Edits to a minibinder against a DUF6265 domain-containing protein

The target is a DUF6265 domain-containing protein from Bacteroidota.

Target sequence: MKKIVLLFAVTLLSHQTFAQLKAAVKDLSFMAGKWTLKHEWGDMEEFWGAPMGDNMASIFRCVKDGKVVFYEFMVIEETDGVPVMKLRHFNKGSIGWEDKDRPYLMPAIKLTKNEVLFESVDKTVRITYRRVSPVKLDCILDEKDKKGVWKKDVFNYSLSK

Starting binder sequence: MAFERPFRAAFRLRRDIEREFERRKRETGGDSEAIIRDILGEFAPEMLEIPGESPPPFTENQLRGFVQFMKNLIMNAFPEVTDEIIDEALR

The two are predicted to dock like this:
Amino acid sequence: MKKIVLLFAVTLLSHQTFAQLKAAVKDLSFMAGKWTLKHEWGDMEEFWGAPMGDNMASIFRCVKDGKVVFYEFMVIEETDGVPVMKLRHFNKGSIGWEDKDRPYLMPAIKLTKNEVLFESVDKTVRITYRRVSPVKLDCILDEKDKKGVWKKDVFNYSLSK
Amino acid sequence: MAFERPFRAAFRLRRDIEREFERRKRETGGDSEAIIRDILGEFAPEMLEIPGESPPPFTENQLRGFVQFMKNLIMNAFPEVTDEIIDEALR
């Protein structure tokens, strides 16, 4: 009886551990806006369009001393009931890094009223967007270092007109 | 934004190069291009190692994009530096 109960519990935990978040992109409307930040890397702008059906789109730029440092283009699309962020990096001149069919993929793994957590497929990178107030959006980056320890960095965006 | 660790390392590298250039320029008054070429040669091993900090490893195209990003950071700070000058230091 104890061995049967242990096997059943392990099976349940394994099933629950691998369950995917089911959510709609419309529930991410809290991210919409033109967000700006003065940062040591440069001035940052991240513009999120409002949900348009099952998707959202964003453009990011970092500018230092009037010169482009880099761009990003991001979409969030519903894939099998999961919002998935799909990201591409660009150098000045709109010269992309990612292969044609292989954007950087980050499925959503947690959603609350004002917060979404995206995690890379290999589970080494996490990005949280948190609406802190009507005019503040935090973008929180968590990334494993070489020792497997998570390191956090926070981008405290302000809403721009 | 993904790749925060290699990005942070690249920005730290650019800052360290700037500080070393300003120090040598102040202390020697030497030719700016000669000074920056020497500094780039000294920092080349670090420049070659930074892309390996990415989780997951960069694809071939991402690696080329990230290397160009690092070169652009340096060229934005030093108008006299070209892709060719940096590439010579990396050989």

Every structure and every effect on binding described here is a computational prediction, not a measurement.

Trial 1 applies p.Phe3Ile/p.Phe69Tyr to the starting binder, the initial baseline, and is predicted to be strongly deleterious. In the baseline, binder Phe3 rests against target His89 and Tyr104, and binder Phe69 in helix 3 against target Val69, Phe70 and Trp97. The variant cannot be placed reliably, so its contacts offer no explanation.

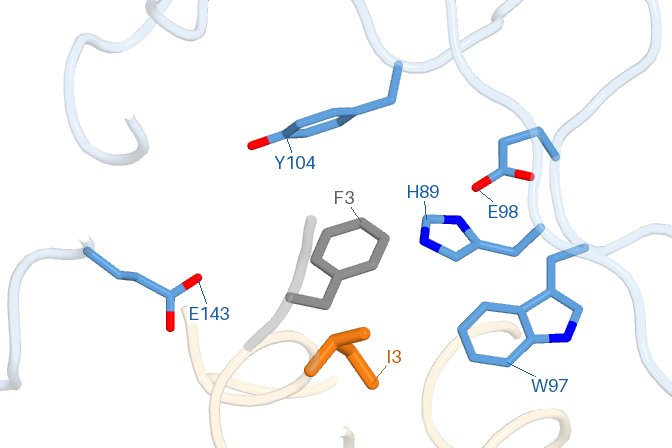
Edit p.Phe3Ile, overlaid on the baseline pose near target His89, Trp97 and Tyr104, with the old side chain gray, the new one orange and target residues blue. Each close-up shows one of several predicted models, with close polar atoms joined by dashes; some don't hold up in repeat predictions, and the text doesn't count them.

In trial 2, p.Arg8Trp/p.Phe66Met is expected to reduce affinity. In helix 1, binder Trp8 keeps contact with target Trp41 and reaches His39 and Glu40, but replaces the salt bridge to Asp153 with a hydrogen bond. Binder Met66 still meets target Trp97. Losing either the charge pair or the aromatic ring at position 66 may be responsible.

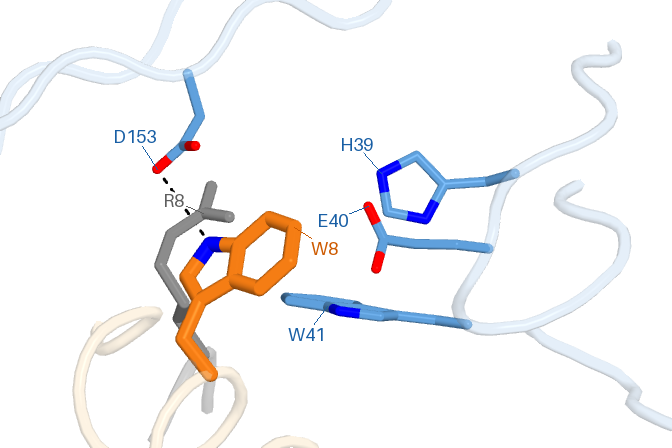
Edit p.Arg8Trp with target His39, Glu40, Trp41 and Asp153.

Trial 3, p.Arg5Ile/p.Gln62Leu/p.Phe66Gly, scores far below the baseline. Binder Ile5 adds contact with target Lys151. In helix 3, however, Leu62 loses the glutamine's hydrogen bonds to target Glu98 and the Trp97 backbone, and Gly66 hardly reaches Trp97. A looser hold on this tryptophan is a plausible cause.

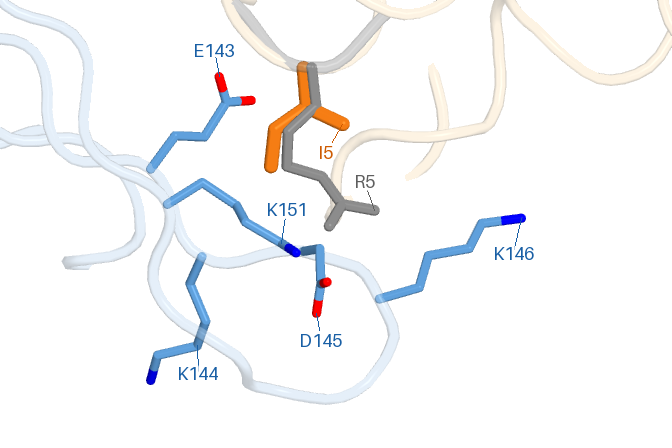
Edit p.Arg5Ile with target Glu143, Asp145 and Lys151.

The trial 4 variant, p.Ala2Tyr/p.Pro55Ser/p.Phe69Val, is predicted to bind much worse. Binder Tyr2 hydrogen-bonds to target Tyr104 and reaches Leu87 and Val125, while binder Ser55 trades target Thr124 and Glu143 for Lys146. The valine at binder position 69 retains target Trp97 but loses Val69 and Phe70, suggesting that it is too short to span this hydrophobic patch.

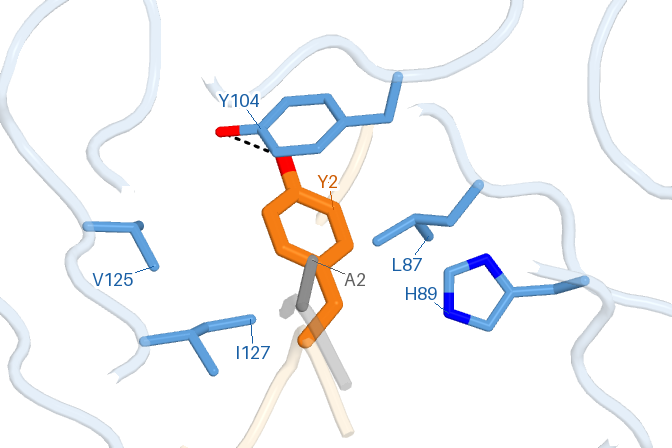
Edit p.Ala2Tyr with target Leu87, Tyr104 and Val125.

Trial 5 introduces p.Arg8Gln/p.Phe11Tyr/p.Gln62Arg and is expected to hurt considerably. Binder Gln8 offers target Asp153 a hydrogen bond instead of a salt bridge. Binder Tyr11 bonds to the backbone of target Trp41 but leaves Val69. Binder Arg62 forms a salt bridge with target Glu98 yet loses the backbone bond to Trp97. The new polar contacts apparently fail to compensate.

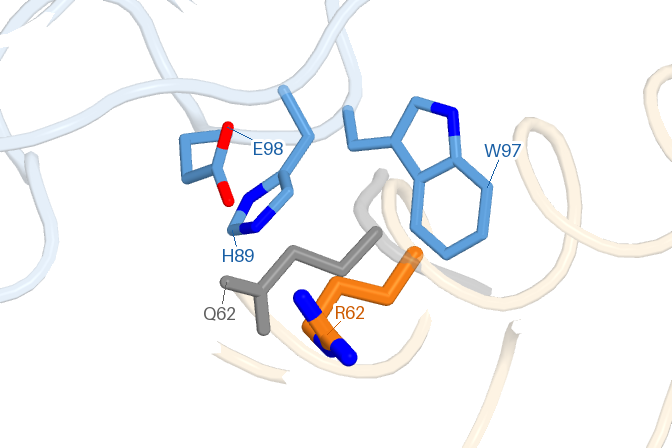
Edit p.Gln62Arg with target His89, Trp97 and Glu98.

In trial 6, p.Met1Trp/p.Phe3His/p.Gln62Ile is expected to reduce affinity sharply. Binder Met1 nestles among target Trp41, Phe70, Leu141 and Phe155, with its backbone bonded to Glu72. Tryptophan, perhaps too bulky for that pocket, moves to target His89. Binder His3 leaves that histidine and bonds to target Tyr104 and Glu143, while binder Ile62 loses the glutamine's hydrogen bonds.

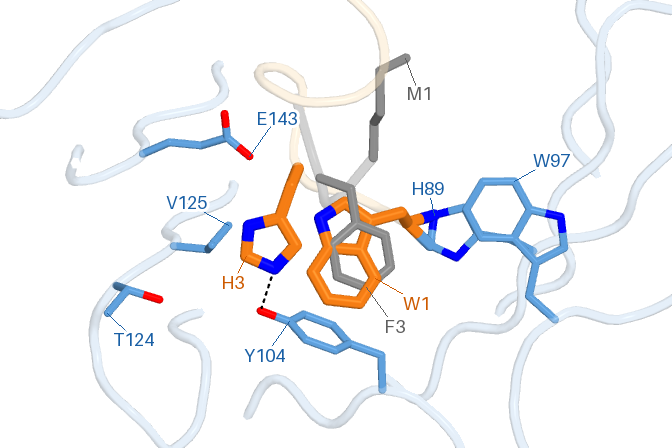
Edits p.Met1Trp/p.Phe3His near target His89, Tyr104 and Glu143, with the old binder overlaid on the new pose.

Trial 7, p.Phe7Arg/p.Asn61Ile, is predicted to be highly deleterious. In the baseline, binder Phe7 lies among target Trp41, Phe70, His89 and Trp97, and binder Asn61 hydrogen-bonds to target Asp99. Burying a charge among those rings could be costly, but the variant's modelled position is too uncertain to support an explanation.

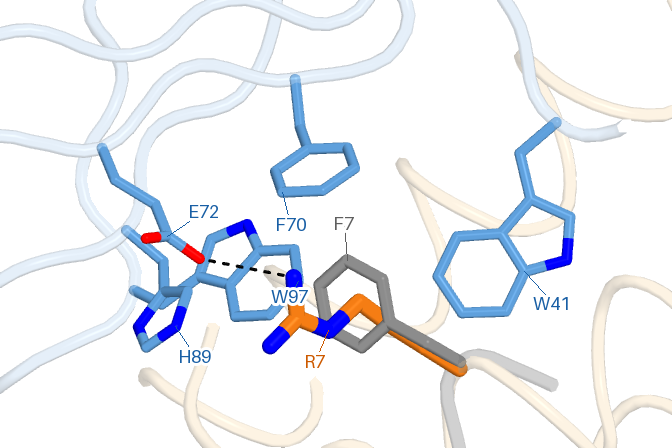
Edit p.Phe7Arg with target Trp41, Phe70, His89 and Trp97.

Trial 8 combines p.Asn61Ile/p.Phe66Met and scores far below the baseline. Binder Ile61 touches target Trp97 and Asp99, but its side chain cannot hydrogen-bond to the aspartate. Binder Met66 stays against target Trp97. A nonpolar group beside a carboxylate, the missing ring, or both may account for the drop.

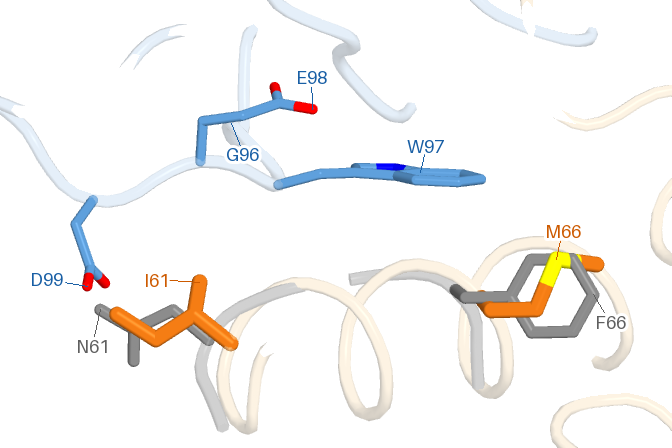
Edits p.Asn61Ile/p.Phe66Met with target Trp97 and Asp99.

With p.Ala2Glu/p.Asn72Asp, trial 9 is predicted to bind much worse. Binder Glu2 gives up target Tyr104 and sits near Asp122, where the like charges probably repel. Neighbouring binder Met1 loses target Phe70 and Leu141. Binder position 72 remains marginal to the interface, so disturbance of the N-terminus seems the likelier cause.

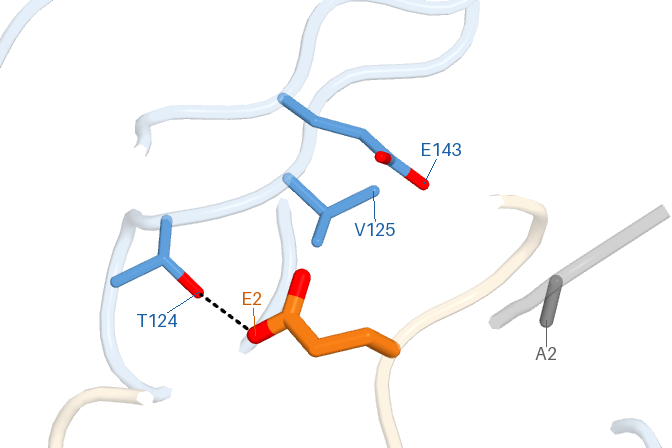
Edit p.Ala2Glu near target Thr124, Val125 and Glu143, with the old binder overlaid on the new pose.

In trial 10, p.Phe58Tyr/p.Leu73Asp/p.Asn76Gly is expected to hurt substantially. Binder Gly76 loses the asparagine's contact with target Lys67, and binder Asp73 puts a charge near hydrophobic target Val69. Binder position 58, which only grazed target Trp97, now has no lasting contact. Elsewhere, binder Phe3 exchanges target Tyr104 for Trp97. These modest changes do not fully explain so large a loss.

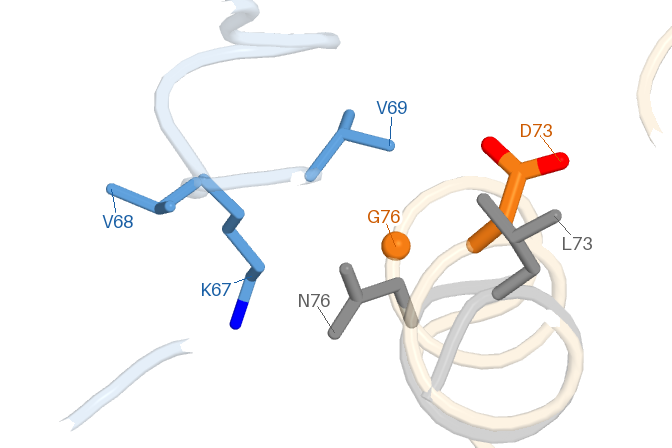
Edits p.Leu73Asp/p.Asn76Gly with target Lys67, Val68 and Val69.

Trial 11, p.Arg5Ile/p.Phe69Met, is expected to enhance affinity, and both edits enter the baseline. Binder Ile5 keeps the backbone bond to target Glu143 and the contacts with Glu143 and Asp145, and adds Lys151, whose charge may suit a neutral neighbour better than arginine. Binder Met69 spans target Val69, Phe70 and Trp97 as phenylalanine did. Binder Arg14 also gains a salt bridge to target Asp65, although it approaches like-charged Lys64. Neither edit can be credited alone, but the loss in trial 3 now seems more attributable to positions 62 and 66.

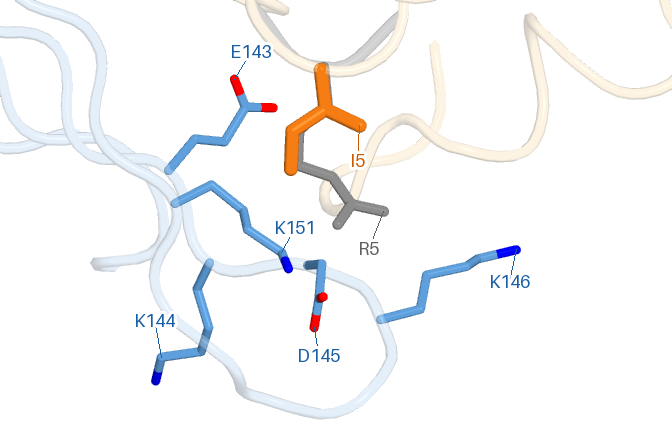
Edit p.Arg5Ile with target Glu143, Asp145 and Lys151.

Trial 12 introduces p.Phe7Glu/p.Gly65Lys/p.Phe66Gly and scores far below the new baseline. Binder Glu7 hydrogen-bonds to target His89 but loses Trp97 and brings its charge close to Glu72. Binder Lys65 reaches target Ile95 and Trp97, while binder Gly66 nearly loses that tryptophan. The binder shifts, and its Met1 leaves target Trp41, Phe70 and Leu141, consistent with a disrupted aromatic core.

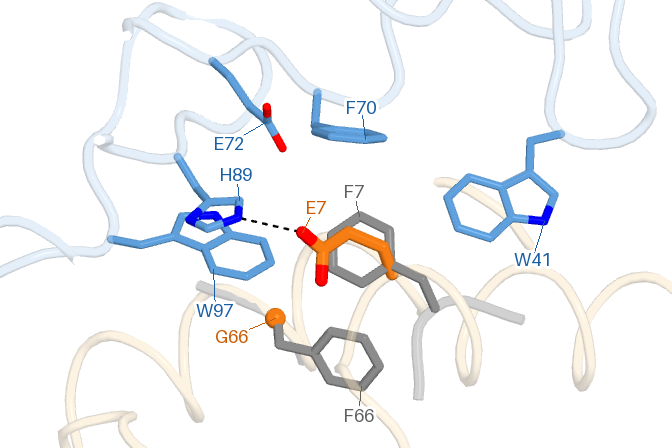
Edits p.Phe7Glu/p.Phe66Gly with target Trp41, Phe70, Glu72 and Trp97.

In trial 13, p.Ile5Lys/p.Phe66Met is predicted to be strongly deleterious. Binder Lys5 retains the backbone bond to target Glu143 but lies against only Asp145, possibly repelled by Lys151. Binder Met66 again contacts target Trp97. Every variant carrying that methionine scores below its baseline, although none tests it alone.

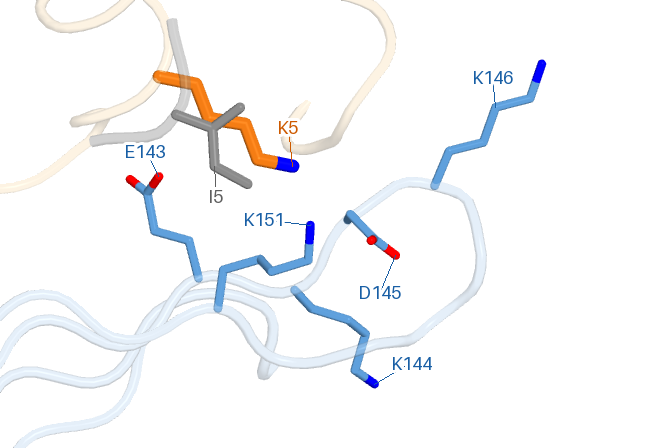
Edit p.Ile5Lys with target Glu143, Asp145 and Lys151.

Trial 14, p.Ile5Val/p.Pro6Ala/p.Phe58Leu, is predicted to be neutral, and the baseline is kept. Binder Val5 reproduces the isoleucine's contacts, suggesting that a smaller branched side chain suffices. Binder positions 6 and 58 have little contact before or after. Target Lys146 exchanges a backbone bond with binder Gly52 for a backbone bond and salt bridge with binder Glu53.

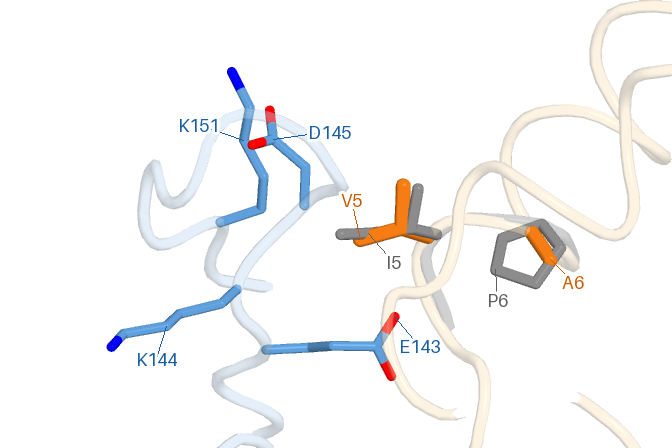
Edits p.Ile5Val/p.Pro6Ala with target Glu143, Asp145 and Lys151.

The trial 15 variant, p.Ala2Asp/p.Phe11His, is predicted to bind far worse. Binder Asp2 loses target Tyr104, and the more polar binder His11 keeps target Trp41 but loses Val69. Binder Met1 parts from target Trp41, Phe70 and Leu141. The resemblance to trial 9 suggests that an acid at position 2 unsettles the N-terminus.

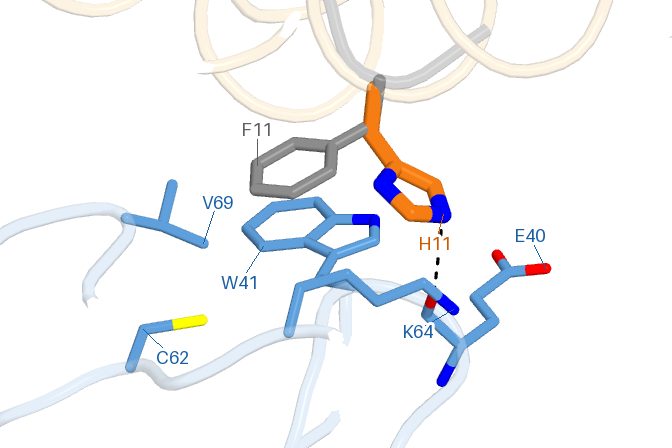
Edit p.Phe11His with target Trp41 and Val69.

In trial 16, p.Glu4Gly/p.Arg15Met/p.Pro55Ser is expected to help, and the variant becomes the baseline. Binder Gly4 gives up contact with target Leu141 and Asp153 but keeps the backbone bond to Glu143. Removing the glutamate probably relieves repulsion from both target acids. In a loop, binder Ser55 hydrogen-bonds to the backbone of target Lys144 and stays against Asp145, while binder Met15 makes no persistent contact. The contributions cannot be separated, and trial 4 shows that Ser55 does not ensure a gain.

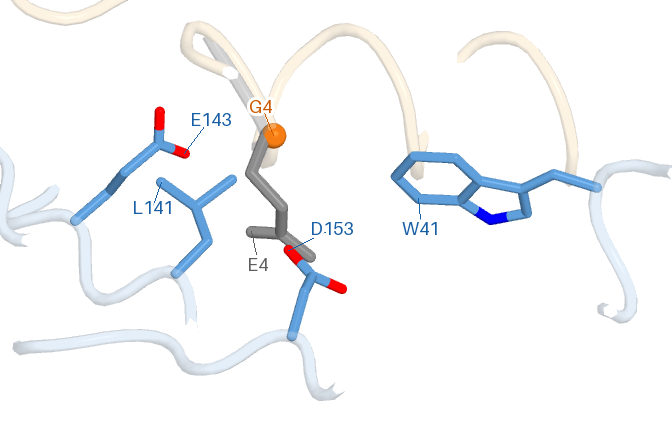
Edit p.Glu4Gly with target Leu141, Glu143 and Asp153.

The best design overall comes from trial 16 and carries p.Glu4Gly/p.Arg5Ile/p.Arg15Met/p.Pro55Ser/p.Phe69Met. It is predicted to bind better than the starting binder, and its interface is modelled with confidence.

Final binder sequence: MAFGIPFRAAFRLRMDIEREFERRKRETGGDSEAIIRDILGEFAPEMLEIPGESSPPFTENQLRGFVQMMKNLIMNAFPEVTDEIIDEALR

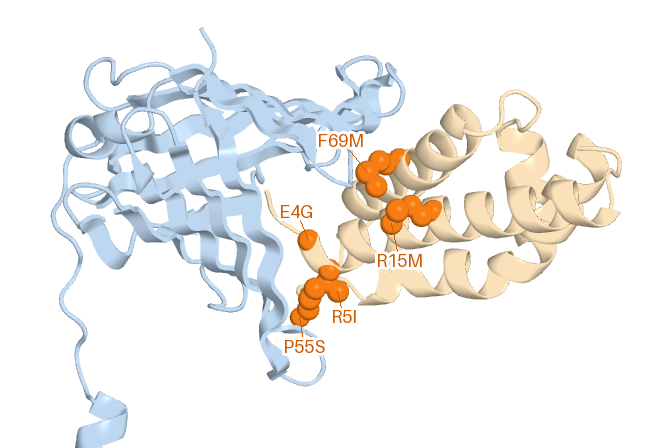
The final complex, with the target pale blue, the binder pale orange and side chains that differ from the start as orange spheres.

Because all edits come in combinations, preferences at single positions remain inferences. The predictions favor hydrophobic cover for target Trp41, Val69, Phe70 and Trp97, supplied by binder Met1, Phe7, Phe11, Phe66 and a long nonpolar side chain, methionine or phenylalanine, at position 69. Binder Ala2 and Phe3 suit the surface around target Tyr104. Along the target segment from Glu143 to Asp153, they favor a binder with glycine at position 4, isoleucine or valine at 5 and a salt-bridging arginine at 8, with serine at 55 able to bond to the target backbone. Binder Asn61 and Gln62 supply hydrogen bonds to the target loop from Trp97 to Asp99.

The predictions disfavor binders with acidic residues at positions 2 and 4, charge at 7, lysine at 5, tryptophan at 1 or more polar rings at 11. They also weigh against replacing the amides at 61 and 62, removing the rings at 3 and 66, and shortening position 69 to valine.